The binder covered a mostly helical surface, rich in aromatic side chains, on an HTH luxR-type domain-containing protein from Salmonella. All structures and changes in binding described here were computed, not measured.

Target sequence: MKNVIIYGINWTNCYALESIFKQKYPEKRVKTCNSLTALLHSISAMPDAGLILSLNPHEHVYLFHALQSRLQSRKVLVVADRLYYIDRCVLQYFGVMDYVLKDELSCIIRPDREKPRLPEAWLRFCHRPHRKTVATTYAFNVNETPEEVLFNINQYAWWNLPPGVTQAKYALLILLSSGHPAIELAKKFGLGTKTVSIYRKKMMHRLGMDSSPLSLFRGLKLDAHLQRTTVAHNRSVQDDNCPLPVAVGMN

Starting minibinder, 68 residues: MFKADKKDIKRFKELDRKFKKEGLNAEESVELNQLQYLLYALFRNQLGDPDATKEESMRRFMKAVEEA

This is the structural model for those sequences.
């Protein structure tokens, strides 16, 4: 892999990634795209380039959907601020195996006392040949619309709960995330408010998240209002003459 | 005592059937998801076998929905 394409919404993160490659991998050619138009053009122009997406997956489902088959044909690394349960579901749904947290990149840049330990996903992306990944049943559904993809991933998350998280307890978390007061939910379901609080903390932990309000409101399921990418034209990006998706803010 | 609102059950059945037959628009999909979460939480004691597979839990859920 000689070429690397970087796309991200935060220019300082993209600059940090460029600096790492300039310093540690000077043999690699790096192109940073600052628009979706530039990203899609670069993907088409460089079929063998590795792709780094510096973004939080739960905010960019329509981008993953638009790219989907091109995610399978190349090395992909996602760099995220944090990965909620639903972020991991998005990555699994599209067959993206390699991700790192932004804070993990600091051990690549900063000297450690003895040796920096590099994230395994970073080592696979930079040093290992591309391996074909097994996508979920929903991957490569050419008939899947942008409206359907959010629902389908939420159903994937519902069916793939980790051990110790029942669908009923997950549903209670979702209801809490919708802004319902815990006391009203406890009353409606015949539970003590302390019982609801205990379920929240335990289930959030089993989902790999802290119990913060942000994790509760963002980390459980996809929400169309949180999407930061939209597709202006509903054609696959595999068609080289299709109009390109347009990045937008929150709806 | 803890019976689900009949309007919610009726609307869930309506949307579930539409989803299977022709699909849903964005607003309908959000509504179906919200009803799914509500009804699963309400019927939780009927699904409360910790050893049941998720498929068996779904079967018990649909039975509870049909019987309510």
């Amino acid at each position: 892999m000689k070429n690397v394409i970087i796309y991200g919404i935060n220019w300082t993160n993209c600059y940090a990634l460029e600096s790492i490659f300039k310093q540690k991998y000077p043999e690699k050619r790096v192109k940073t795209c600052n628009s979706l138009t530039a990203l899609l053009h670069s993907i088409s122009a460089m079929p063998d380039a590795g792709l780094i997406l510096s973004l939080n997956p739960h905010e960019h489902v329509y981008l993953f959907h638009a790219l989907q088959s091109r995610l399978q044909s190349r090395k992909v690394l996602v760099v995220a601020d944090r990965l909620y349960y639903i972020d991991r579901c998005v990555l699994q749904y599209f067959g993206v195996m390699d991700y790192v947290l932004k804070d993990e990149l600091s051990c690549i840049i900063r000297p450690d006392r003895e040796k920096p330990r590099l994230p395994e996903a970073w080592l696979r992306f930079c040093h290992r040949p591309h391996r074909k990944t097994v996508a979920t049943t929903y991957a490569f559904n050419v008939n899947e619309t942008p409206e359907e993809v959010l629902f389908n991933i939420n159903q994937y998350a519902w069916w793939n709960l980790p051990p110790g998280v029942t669908q009923a307890k997950y549903a209670l978390l979702i209801l809490l995330s919708s802004g319902h007061p815990a006391i009203e939910l406890a009353k409606k379901f015949g539970l003590g408010t302390k019982t609801v609080s205990i379920y929240r903390k335990k289930m959030m932990h089993r989902l790999g998240m802290d119990s913060s309000p942000l994790s509760l409101f963002r980390g459980l399921k996809l929400d169309a209002h949180l999407q930061r990418t939209t597709v202006a034209h509903n054609r696959s990006v595999q068609d080289d003459n299709c109009p390109l998706p347009v990045a937008v803010g929150m709806n | 005592m803890f019976k689900a609102d009949k309007k919610d059950i009726k609307r869930f059945k309506e949307l579930d059937r539409k989803f299977k037959k022709e699909g849903l628009n964005a607003e309908e999909s959000v509504e179906l998801n919200q009803l799914q979460y509500l009804l699963y939480a309400l019927f939780r004691n009927q699904l409360g076998d910790p050893d049941a597979t998720k498929e068996e839990s779904m079967r018990r859920f649909m039975k509870a929905v049909e019987e309510a």

The binder's second helix ran from target E147 and F151, past W158, to F189, while its third helix met target W159. Each variant carried binder mutations and was compared with the incumbent, the best design up to that point.

## Variant 1: L38M

With L38M in place, the incumbent was predicted to remain the better binder. L38, in helix 2, had rested against target F189. The methionine variant could not be placed reliably, so a preference for leucine's compact, branched shape was only an inference.

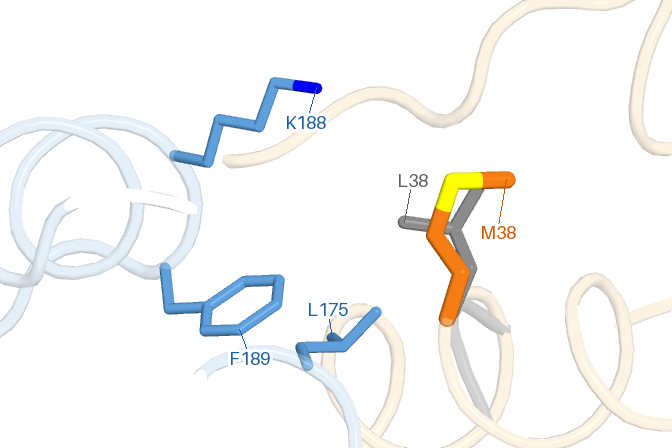
L38M beside target L175, K188 and F189, with the old side chain gray, the new one orange and target residues blue. Each close-up shows one of several predicted models, with close polar atoms joined by dashes; some don't hold up in repeat predictions, and the text doesn't count them.

## Variant 2: L42I

As long as it carried L42I, the binder was expected to underperform the incumbent. One turn beyond L38, L42 had touched target K188 and F189. Isoleucine branches nearer the backbone and may have fitted the helix less well, but no dependable complex emerged to show this.

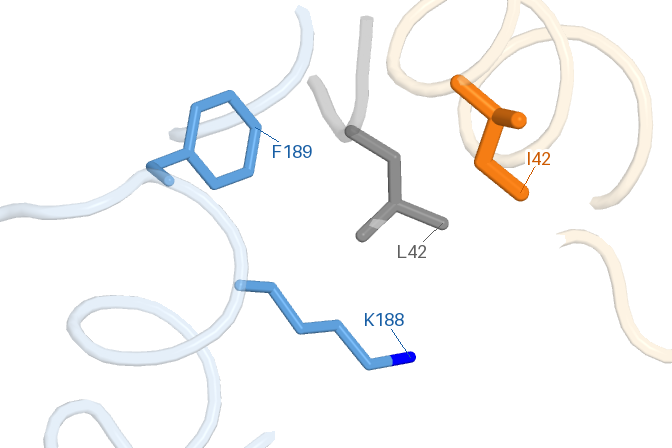
L42I with target K188 and F189.

## Variant 3: Y37T

Y37T weakened predicted binding. From the middle of helix 2, the tyrosine had reached target W158, A171, I174 and K221. The variant's placement was uncertain, but threonine was probably too short to span that patch.

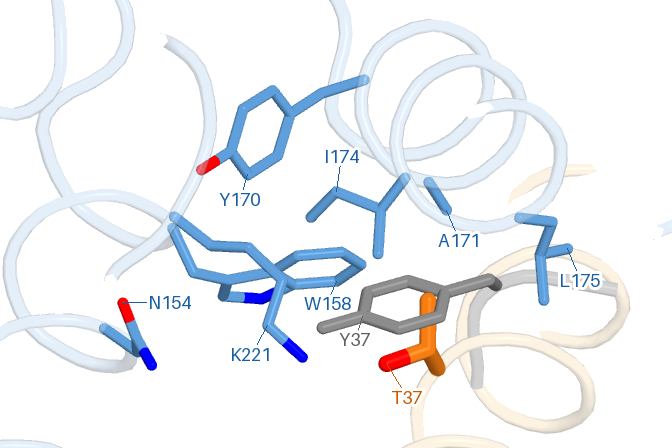
Y37T among target residues including W158, A171, I174 and K221.

## Variant 4: N33Q

Once N33Q was made, the incumbent was far outperformed in predicted binding. The helix 2 asparagine had simply leaned on target F151. Glutamine kept that contact and added hydrogen bonds to the F151 backbone and target Q155, presumably because its extra methylene brought the amide within reach. Binder K54 also gained contact with target Q167. This variant became the incumbent.

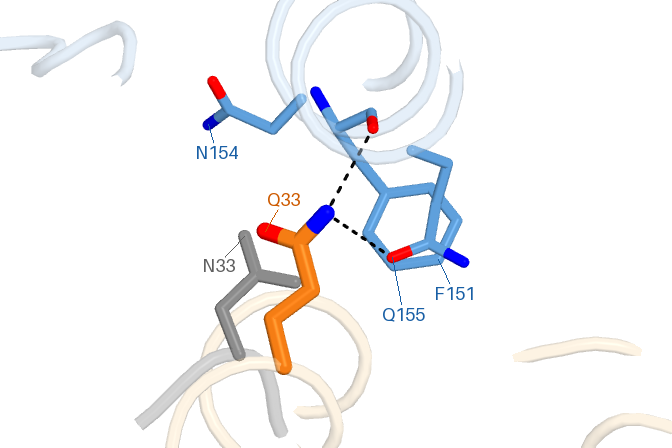
N33Q with target F151, N154 and Q155.

## Variant 5: K54S

With K54S included, the binder was predicted to fall far short of the incumbent. The helix 3 lysine had touched target W159 and Q167, whereas serine reached only W159. Binder Q36 also lost target W158, among other losses. New contacts formed around target F151, but apparently did not compensate for the shortened side chain.

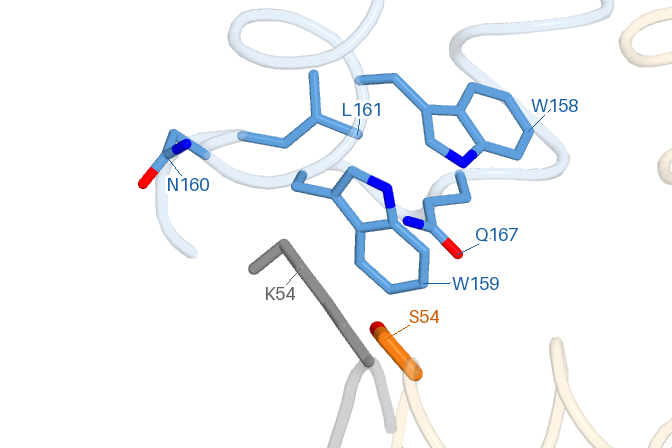
K54S near target W158, W159, N160, L161 and Q167.

## Variant 6: Y40F

Y40F reduced computed binding. Either ring, projecting from helix 2, lay against target W158 and Q167, although binder A26 lost target E147 in the variant. The result suggested a role for the tyrosine hydroxyl that the local contacts did not reveal.

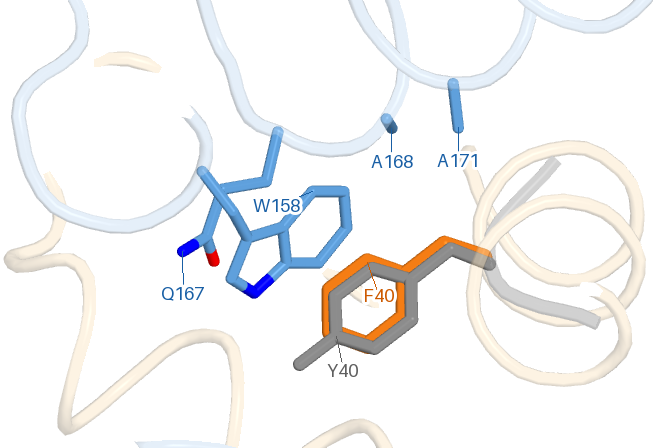
Y40F with target W158, Q167, A168 and A171.

## Variant 7: Q36E and R44E

When Q36E and R44E entered helix 2 together, the incumbent remained by far the better predicted binder. E36 kept glutamine's hydrogen bond to target Q155 and replaced packing against W158 with a hydrogen bond, while binder Q33 lost its bond to Q155. R44 had bonded to the backbone of target F189; E44 touched A168 instead. Burying carboxylates may have been costly despite new hydrogen bonds elsewhere, but neither mutation could be blamed alone.

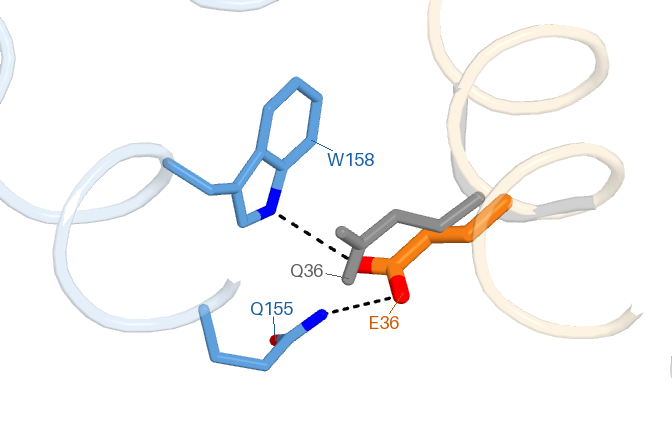
Q36E with target Q155 and W158.

## Variant 8: Q36M and M58V

Carrying Q36M and M58V, the binder was expected to trail the incumbent. M36 still lay against target W158, and V58, in helix 3, still met target W159. However, binder positions 33 and 36 both lost their hydrogen bonds to target Q155. Either the missing amide or the smaller valine could have been responsible.

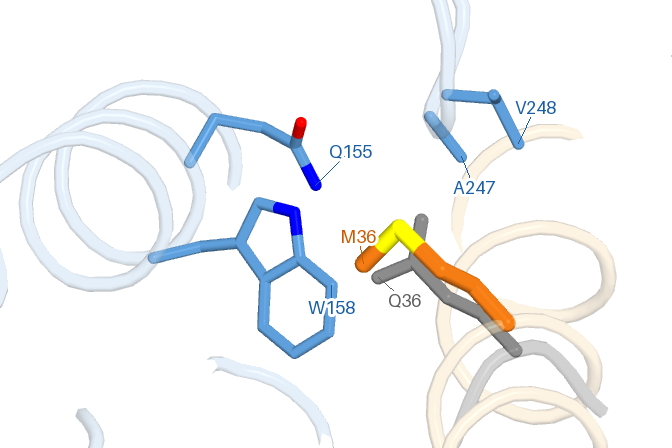
Q36M near target Q155, W158, A247 and V248.

## Variant 9: Q36S

Q36S greatly weakened predicted binding and left the binder without a trustworthy position on the target. Glutamine had combined a hydrogen bond to target Q155 with packing against W158. Serine, although polar, probably lacked the length to do both.

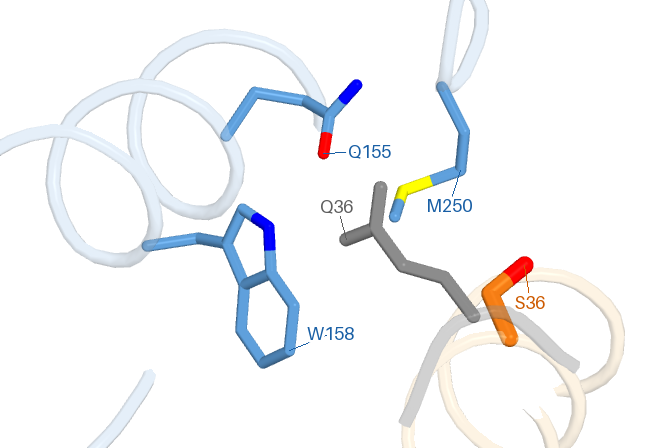
Q36S with target Q155, W158 and M250.

## Variant 10: S29L

With S29L introduced, the incumbent was outperformed in predicted binding. Early in helix 2, serine had touched only target F151; leucine reached E148 as well, and plausibly covered the aromatic ring with more nonpolar surface. Binder F19 and L32 also settled against F151, and Q33 gained a hydrogen bond to target N154. S29L was carried forward alongside N33Q.

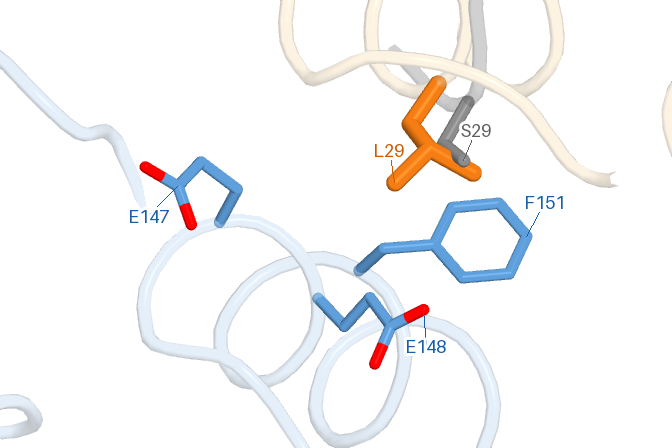
S29L beside target E147, E148 and F151.

## Variant 11: L32Y

With L32Y included, the binder was predicted to track the incumbent closely. Tyrosine, like leucine, met target F151 from helix 2, and its larger ring seemed to offer no net advantage. Binder Q33 lost its hydrogen bond to target Q155 without evident cost. The incumbent was retained.

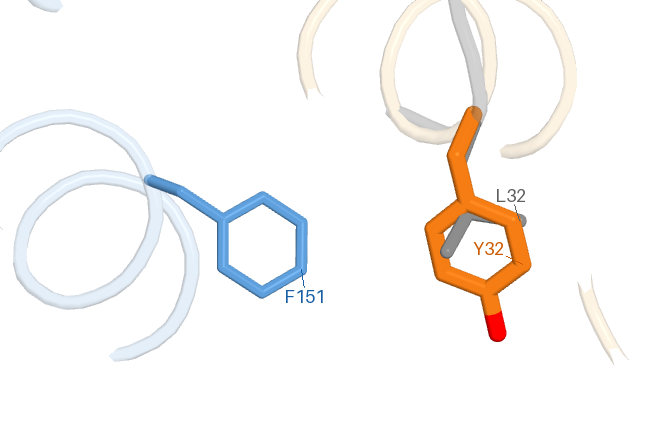
L32Y beside target F151.

## Variant 12: Q33V

Q33V sharply lowered predicted binding. Glutamine had formed hydrogen bonds with target N154, Q155 and the F151 backbone, none of which a valine side chain can make. Their loss was a likely cause, although the variant's own arrangement remained unresolved.

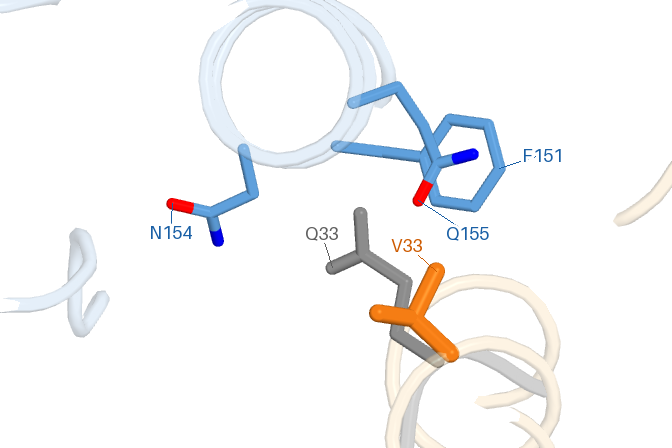
Q33V, laid onto the earlier design's pose, with target F151, N154 and Q155.

## Variant 13: K54F

When K54F was made, the incumbent stayed ahead in predicted binding. Lysine had extended across target W159, L161 and Q167, while phenylalanine retained only W159. As with serine, the result suggested that a long, flexible, charged side chain better suited this partly polar site.

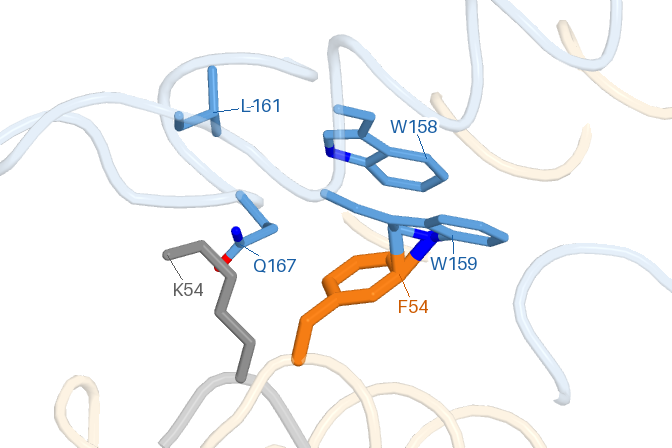
K54F with target W158, W159, L161 and Q167.

## Variant 14: E27K and R59E

Bearing E27K and R59E, the binder was expected to roughly match the incumbent. Neither position, in helices 2 and 3 respectively, held a persistent target contact before or after, which probably explained the tolerance of charge reversal. Neither mutation was kept.

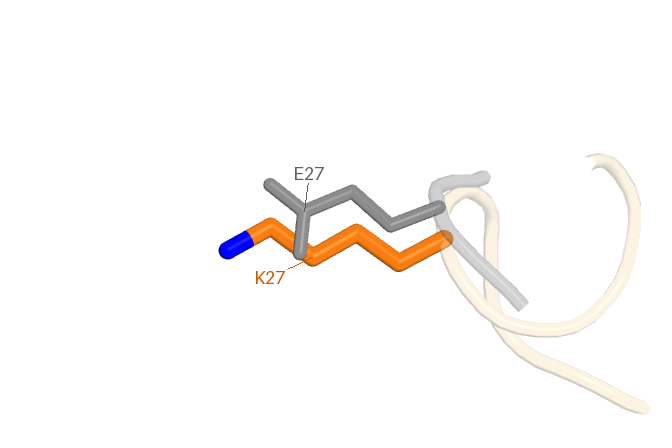
E27K, with no target residue near enough to be drawn.

## Variant 15: R44I and M58F

R44I and M58F together strengthened predicted binding. I44 exchanged arginine's contacts with target F189 and L191 for nonpolar contact with A168. F58 reached target W158 as well as W159, plausibly a good match of aromatic surfaces. Binder L38 gained target L175, and Y40 formed a hydrogen bond to target Q167, though both had also done so in variant 7. The mutations were kept, but their contributions could not be separated.

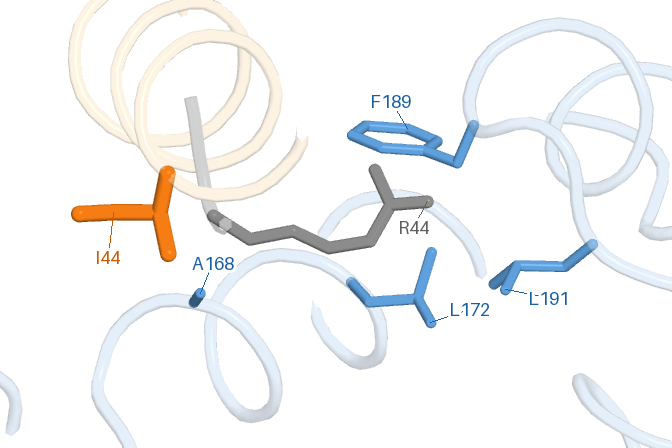
R44I near target A168, L172, F189 and L191.

## The resulting interface

Variant 15 was the best overall. It combined S29L, N33Q, R44I and M58F, had a confidently modelled interface, and was predicted to bind far better than the starting design.

Final sequence: MFKADKKDIKRFKELDRKFKKEGLNAEELVELQQLQYLLYALFINQLGDPDATKEESFRRFMKAVEEA

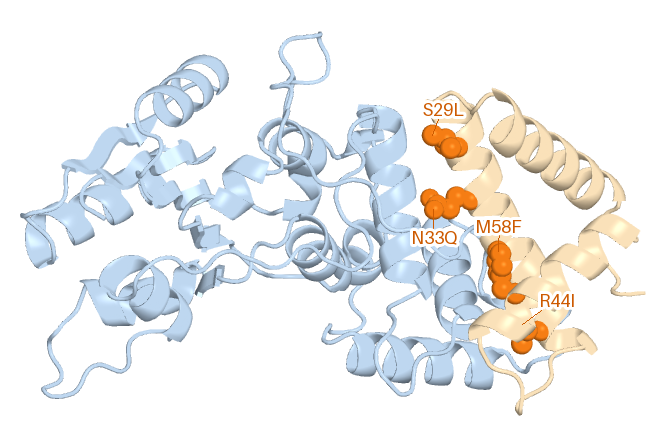
The final complex, with the target pale blue, the binder pale orange and side chains that differ from the start as orange spheres.

## What the predictions favored

Helix 2 carried most of the interface. Around target F151, the predictions favored leucine at binder position 29 and accepted leucine or tyrosine at 32. Beside target N154 and Q155, they favored glutamines at 33 and 36, long enough both to pack and to form hydrogen bonds. Farther along, they preferred tyrosines at 37 and 40 against target W158, and leucines at 38 and 42 toward target L175 and F189. At target W159 they favored lysine at 54 and phenylalanine at 58, the latter assessed only together with isoleucine at 44.

The clearest choices to avoid were short side chains at binder positions 33, 36, 37 and 54, and paired glutamates at 36 and 44. The predictions also disfavored phenylalanine at 40 or 54, methionine at 36 paired with valine at 58, and even the conservative replacements tried at 38 and 42.